User: Here are my target and starting antibody Fv. How does the binder sit?

Target, a TonB C-terminal domain-containing protein from Pedobacter: MKLLLTLLCTVICLTGLAQEKPQSDTTVYEFTVVQVMPKFKGGMKKFYEAVNANLQYPKGAKEAGIKGRVFLSFIVELDGRISNIKVDRKLGHGCDEAAIAAVQKTSFTEPAYYKDKPVRMLLNMPVGFGI

Starting design: VH: QVQLQQSGPELEKPGASVKISCKASGYDFTSYFMNWVKQSHGKSLEWIGLIAPLFGKISYNQKFRGKATLTVDKSSSTAYMDLLSLTSEDSAVYFCARMIFDNNVMDYWGSGTPVTVSS VL: DIELTQSPAIMSASPGEKVTMTCSASSSSIISHWYQQKSGTSPKRWIYDTSKLASGVPGRFSGSGSGNSYSLTISSVEAEDDATYYCQQIFDGTRTFGSGTKVEIK

This is the structural model for those sequences.
């Protein structure tokens, strides 16, 4: 009886410590699910303007008349930082790298929220060149 | 300025399908989400779903999966909703509504499309 | 299904009266939006992010609340406020509208 209770207590403590210690907020929510969108001062229009102000159109691409959009996705983190930037649709000619660099220089002031908690959220963003 | 022009009233029989249009003007169609909302006679509003035109991403209210299909034509700045297998319970006014990404609010609404399903 | 219940369903008020309507949910939310719909017309954005007034909304309107209960208040009603008011929240990705409060101005 005492040995069984000791084993049960030990298992509970070990499983509790392991689960709590590696407790992760790695879940990434879709923008359609969150209740509060991440914030940028002046709204998403100002965020796009900030990204565009950081954008350096590659000289070779501009001279070759390369126009279009690079499609990025990235994570808005719990502190509003942007991480894990991926190119979902390329334009090429150095534009993809320029788009990543432009977004890397920005961050949100507040994260997304779901059920009263800050959450990580996937954001999709087109970045235009010559359009 | 911003306008959402919906197609006219529909009168259909049970079992038919109908396609409702919502033509957007006065803004960049691909920069906003388009919602569809049902308002039954004398009743509240029910959200059907949304479509993000630029990405082609769609989110449905589970209640309307299999009933409604959302599409867009980016070249004409027009959103569409197909209603399938109509019943009298589908008789309602259907609104399109633009949604601002920043705060998930529906800021401009179409005039509504009445759909009447008669036996 | 999560329902948003608004109270009262219908109210009458005289010009100058203060009116308050509530939006209650079976599940907690962080934020509520409000729409005004006049008879025979489309809804209009009225209050967003719980307490922010849409452009053109008179200052006599205010919104507040958190969790399971949100309120819209008109400090001194006017004839033009005759309408139905709907709250709206998001639950598991579903945009859910309240049952509505019809305000009739006498």
């Amino acid at each position: 009886m005492k040995l069984l209770l000791t084993l049960l207590c030990t298992v509970i403590c070990l499983t509790g410590l392991a689960q709590e210690k590696p407790q992760s907020d790695t879940t990434v929510y879709e923008f359609t699910v969150v209740q509060v969108m991440p914030k940028f001062k002046g709204g998403m229009k100002k965020f796009y303007e900030a990204v565009n102000a950081n954008l350096q159109y590659p000289k070779g691409a501009k001279e070759a008349g390369i126009k279009g959009r690079v499609f990025l996705s990235f994570i808005v983190e719990l502190d509003g930082r942007i991480s894990n930037i991926k190119v979902d649709r390329k334009l090429g000619h150095g534009c993809d790298e320029a788009a990543i660099a432009a977004v890397q220089k920005t961050s949100f002031t507040e994260p997304a929220y779901y059920k009263d908690k800050p959450v990580r959220m996937l954001l999709n963003m087109p970045v235009g060149f010559g359009i | 300025q911003v306008q959402l022009q919906q197609s006219g009233p529909e009168l259909e029989k049970p079992g038919a399908s109908v396609k409702i249009s919502c033509k957007a003007s006065g803004y960049d169609f691909t920069s906003y989400f388009m919602n569809w909302v049902k308002q039954s006679h004398g009743k509240s509003l029910e959200w059907i779903g949304l479509i993000a035109p630029l990405f082609g991403k769609i989110s449905y209210n589970q209640k309307f999966r299999g009933k409604a299909t959302l599409t867009v034509d980016k070249s004409s700045s027009t959103a569409y909703m197909d209603l399938l297998s109509l019943t009298s319970e589908d008789s309602a006014v259907y609104f399109c509504a633009r949604m601002i990404f920043d705060n998930n609010v529906m800021d401009y609404w179409g005039s509504g499309t009445p759909v009447t399903v008669s036996s | 299904d999560i329902e948003l219940t608004q109270s009262p369903a219908i109210m009458s008020a005289s010009p100058g009266e203060k009116v308050t309507m509530t939006c209650s949910a079976s599940s907690s939310s962080i934020i509520s939006h409000w729409y005004q719909q006049k008879s025979g017309t489309s809804p209009k954005r009225w209050i967003y992010d719980t307490s922010k007034l849409a452009s053109g909304v008179p200052g006599r309107f205010s919104g507040s609340g958190s969790g399971n209960s949100y309120s819209l208040t008109i400090s001194s009603v006017e004839a033009e406020d005759d309408a139905t008011y709907y709250c709206q929240q998001i639950f598991d990705g579903t945009r859910t509208f309240g049952s509505g409060t019809k305000v009739e101005i006498k």

Expert: Binder residues carry HC or LC for the heavy or light chain, numbered sequentially along each; all others are the target's. Both chains meet the target loop from Glu30 to Met37. HC CDR2 also reaches the strand residues Phe71, Asn124 and Pro126, HC CDR3 reaches Met44 in a helix, and the LC meets the loop from Tyr113 to Asp116. All structures and binding outcomes here are computed predictions, not measurements.

User: Would ordering LC I30K give me a better binder?

Expert: No, an equivalent one is predicted. In CDR1, lysine touches Val36, Tyr113 and Asp116 just as isoleucine does, perhaps through its hydrocarbon stem. It forms no salt bridge with Asp116, and the one between LC Asp92 and Lys115 disappears. The starting design remains the running best.

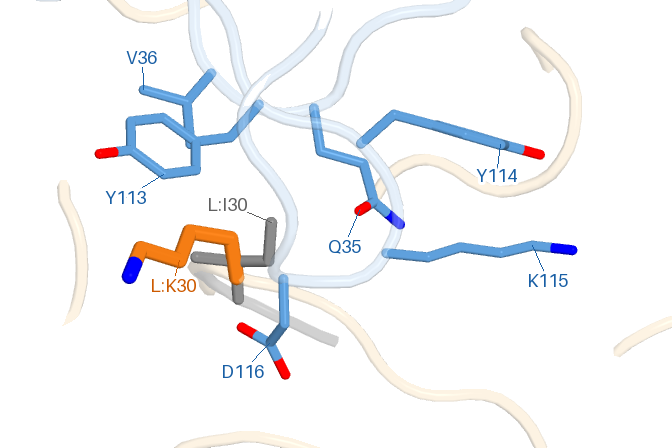
LC I30K near target Val36, Tyr113 and Asp116, with the old side chain gray, the new one orange and target residues blue. Dashes in these pictures mark polar contacts in a single prediction; the description keeps to bonds found in a majority of the models.

User: Does HC N103R impair binding?

Expert: Yes, binding is predicted to suffer. This CDR3 asparagine only grazes Met37, and arginine finds no stable partner. The contacts don't explain the decline, though a positive charge near Lys39 might be unfavorable. The edit is dropped.

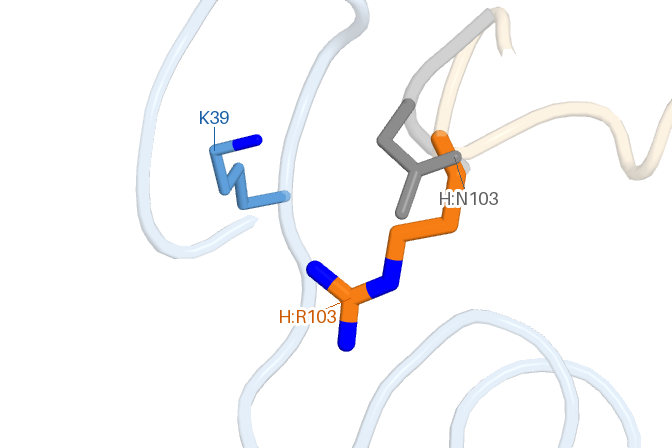
HC N103R with target Lys39.

User: Tell me plainly whether HC F55I with HC D102Y helps or harms.

Expert: It harms predicted binding severely. In the running best, HC Phe55 in CDR2 lies against Asn124 and Pro126, while HC Asp102 in CDR3 touches Gly43 and Met44 and hydrogen-bonds to the Met44 backbone. The mutant cannot be placed reliably, so its contacts are unknown. Bulky tyrosine may not fit where aspartate meets the backbone, but the edits can't be judged separately. Neither is kept.

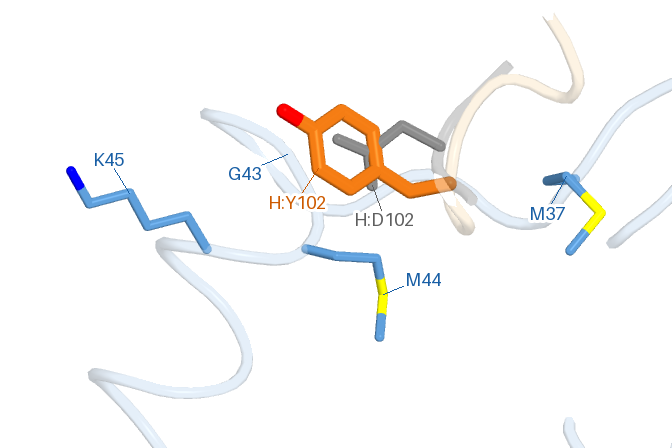
HC D102Y, laid onto the earlier design's pose, with target Gly43 and Met44.

User: What would you anticipate from HC F101L?

Expert: Essentially no change in predicted binding. The CDR3 phenylalanine touches Met37, Met44 and Leu123; leucine keeps Met37 and trades the others for Phe31. This greasy patch seems to accept either hydrophobic side chain. Phenylalanine stays.

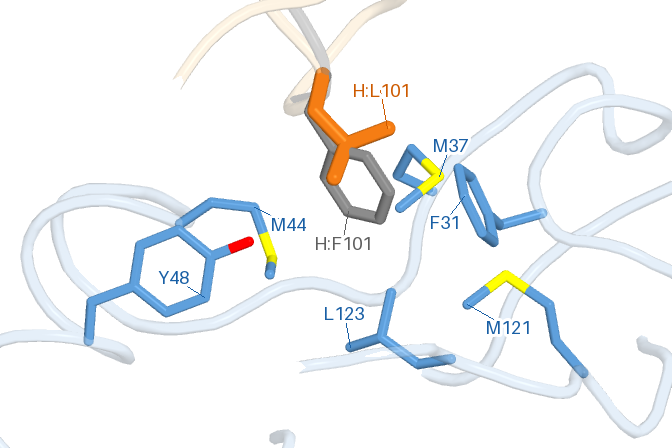
HC F101L among target Phe31, Met37, Met44 and Leu123.

User: Would LC I31L give me a better binder?

Expert: No, the prediction is about level. Isoleucine in CDR1 rests against Val36, whereas leucine only brushes it and Gln35. That contact apparently matters little, and the running best stands.

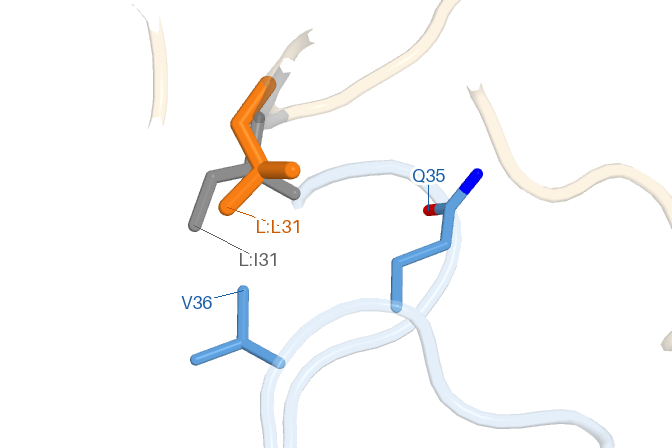
LC I31L beside target Gln35 and Val36.

User: Do LC S28N and LC S29D together impair binding?

Expert: Yes, weaker binding is expected. Both CDR1 serines skim Gln35 and Asp116. LC Asp29 gains a hydrogen bond to Gln35 and LC Asn28 still grazes it, but neither touches Asp116. Elsewhere, HC Ser59 loses Thr32 and HC Asn104 loses Met37. Repulsion between the two aspartates is plausible, though neither edit is isolated. The serines stay.

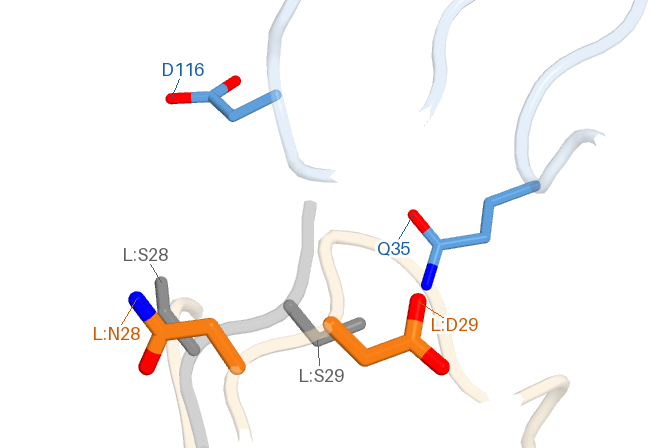
LC S28N and LC S29D near target Gln35 and Asp116.

User: Does LC R95N help or harm?

Expert: It harms, according to the prediction. This CDR3 arginine lies against Thr32 and hydrogen-bonds to its backbone; asparagine makes no lasting contact, probably because it is too short. New HC hydrogen bonds to the Val34 and Met37 backbones don't compensate, so arginine stays.

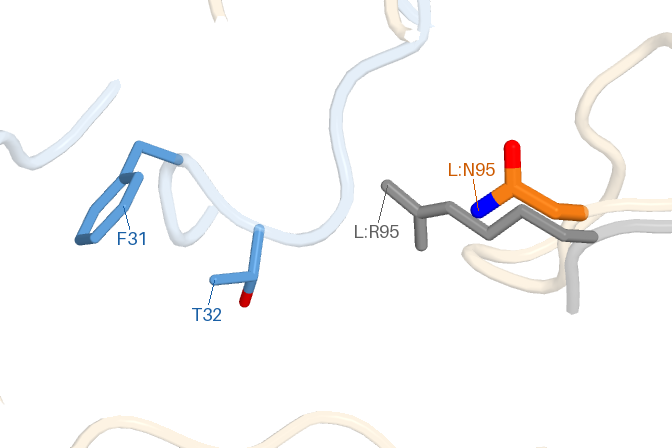
LC R95N with target Phe31 and Thr32.

User: What outcome would you expect from LC I90P?

Expert: A steep decline in predicted binding. This CDR3 isoleucine touches Gln35 and hydrogen-bonds to it through its own backbone. The mutant has no trustworthy binding pose. Proline lacks a backbone NH and restricts the loop's shape, either of which could break that bond. It is discarded.

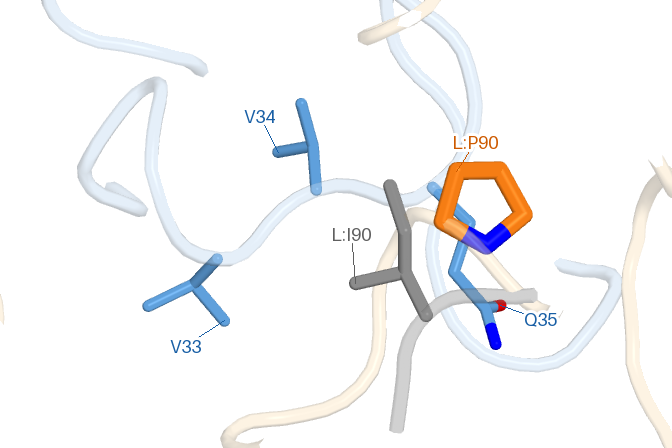
LC I90P, laid onto the earlier design's pose, beside target Val34 and Gln35.

User: Would ordering HC K57V with LC G93Y give me a better binder?

Expert: No, a worse one is predicted. In HC CDR2, valine keeps lysine's contact with Phe31 but loses the salt bridge to Glu30. In LC CDR3, glycine hardly meets Thr32 and Val33, while tyrosine contacts both and hydrogen-bonds to Glu30. The lost charge pair or glycine's lost flexibility could be responsible. Neither edit is kept.

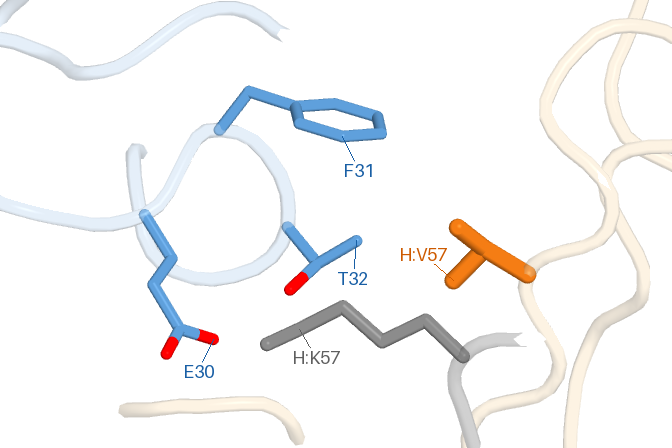
HC K57V near target Glu30, Phe31 and Thr32.

User: Does HC N104Q impair binding?

Expert: No, it improves predicted binding. Glutamine keeps this CDR3 position's contact with Met37 and adds a hydrogen bond to the Val34 backbone, although LC Ile31 loses Val36. Asparagine makes that bond in two weaker mutants, so the extra methylene may simply let the amide reach more comfortably. This becomes the running best.

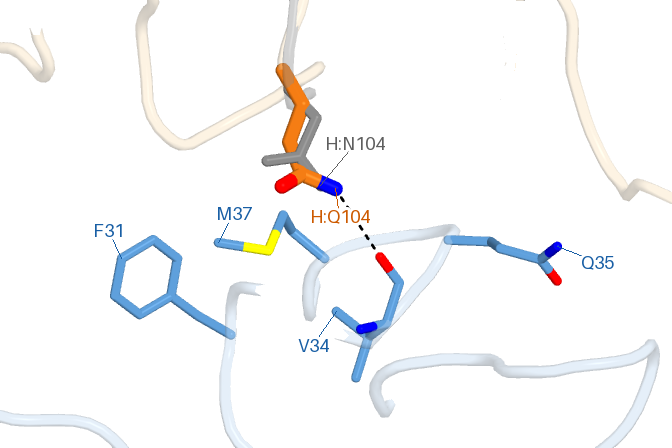
HC N104Q beside target Val34 and Met37.

User: Plainly, does HC K57Y with LC I30R help or harm?

Expert: Neither, really, as modelled. HC Tyr57 gives up the Glu30 salt bridge, keeps Phe31 and hydrogen-bonds to Thr32. LC Arg30 gains a salt bridge with Asp116 but loses isoleucine's contacts with Gln35 and Tyr114. The LC Ser28 bond to Asp116 and the LC Asp92 bridge to Lys115 also go. Gains and losses may cancel, and the running best is unchanged.

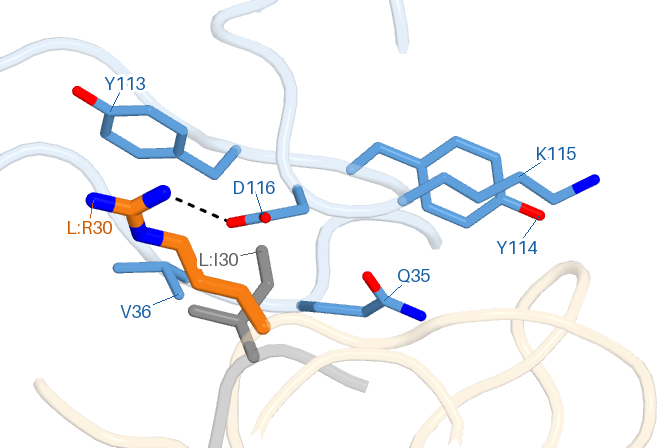
LC I30R near target Val36, Tyr113 and Asp116.

User: What would you anticipate from HC L54A with LC I90N?

Expert: A predicted improvement. In HC CDR2, alanine touches Pro126 as leucine does. LC Asn90 keeps the backbone bond to Gln35, and its polar side chain appears to suit the exposed target backbone, adding a hydrogen bond at Val34. HC Phe33 and HC Leu50 gain contact with Thr32, while HC Phe101 loses Met37 and Met44. The credit can't be divided, and both edits join HC N104Q in the running best.

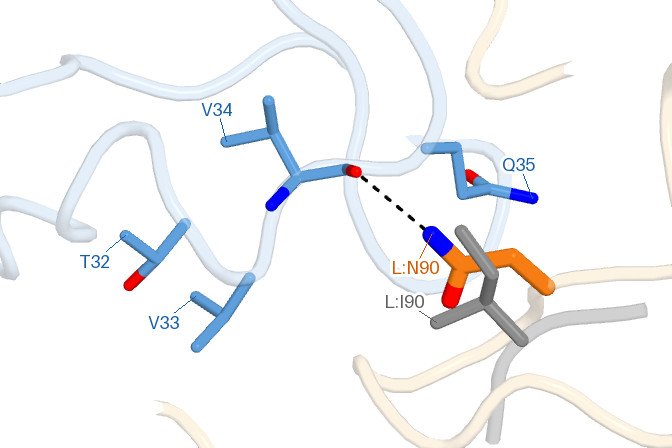
LC I90N beside target Val34 and Gln35.

User: Would HC F55S with LC R95L give me a better binder?

Expert: No, a far worse one is predicted. In the running best, HC Phe55 covers Phe71, Asn124, Met125 and Pro126, and LC Arg95 bonds to the Thr32 backbone. The mutant's pose is too uncertain to assign contacts. Serine offers little hydrophobic surface and leucine's side chain cannot hydrogen-bond, so either could contribute. Both are dropped.

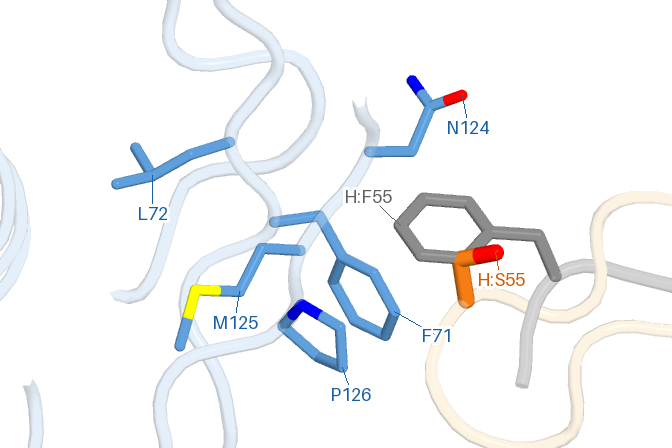
HC F55S near target Phe71, Asn124, Met125 and Pro126.

User: Does HC F55V impair binding?

Expert: No, predicted binding improves. Valine keeps Phe71, Asn124 and Met125 and exchanges Pro126 for Phe31, while HC Phe101 regains Met44. A compact hydrophobe may seat better here, which suggests, without proving, that HC D102Y is the trouble in the mutant containing HC F55I. Valine joins the running best.

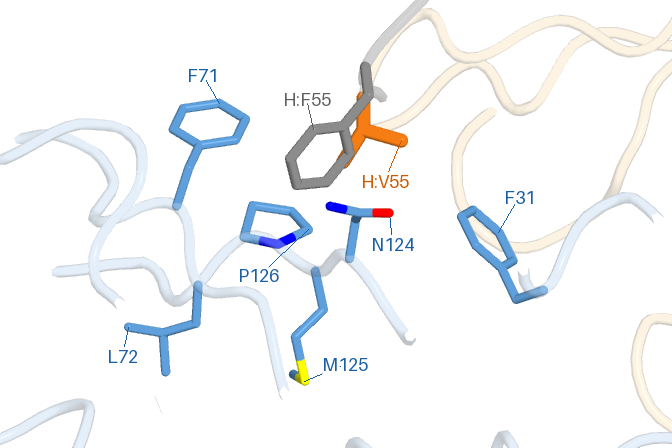
HC F55V among target Phe31, Phe71, Asn124 and Met125.

User: Which design is best overall?

Expert: The one carrying HC L54A, HC F55V, HC N104Q and LC I90N. It is predicted to bind far better than the start, with a confidently modelled interface.

Final design: VH: QVQLQQSGPELEKPGASVKISCKASGYDFTSYFMNWVKQSHGKSLEWIGLIAPAVGKISYNQKFRGKATLTVDKSSSTAYMDLLSLTSEDSAVYFCARMIFDNQVMDYWGSGTPVTVSS VL: DIELTQSPAIMSASPGEKVTMTCSASSSSIISHWYQQKSGTSPKRWIYDTSKLASGVPGRFSGSGSGNSYSLTISSVEAEDDATYYCQQNFDGTRTFGSGTKVEIK

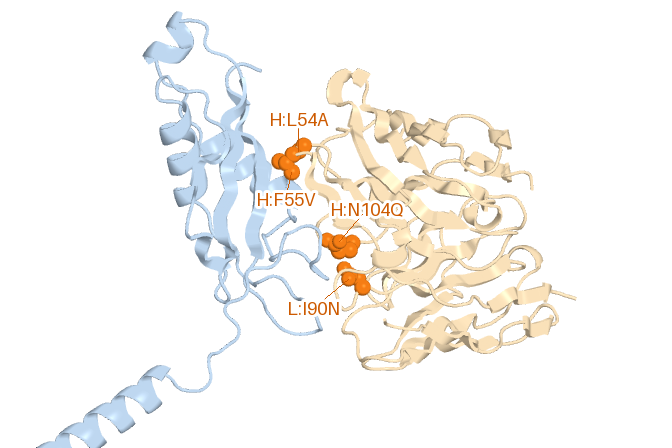
The final complex, with the target pale blue, the binder pale orange and side chains differing from the start as orange spheres.

User: What does this target want from a binder?

Expert: The predictions favor hydrogen bonds to the target loop around Thr32 to Gln35: long LC Arg95 for the Thr32 backbone, and LC Asn90 for Val34 and Gln35. Glutamine is preferred at HC 104, though in the final model it touches Gln35 without its Val34 bond. They also favor a compact hydrophobe at HC 55, between Phe31 and the strands, and a hydrophobic side chain at HC 101.

The final interface retains HC Asp102 at the Met44 backbone, HC Lys57 paired with Glu30, and LC CDR1 and CDR3 against Tyr113 to Asp116. LC 30 and LC 31 tolerate the substitutions tried.

The predictions disfavor proline at LC 90, losing LC Arg95, and arginine at HC 103. On evidence from paired edits only, they also caution against bulk at HC 102 or LC 93, serine at HC 55, and an acid near Asp116.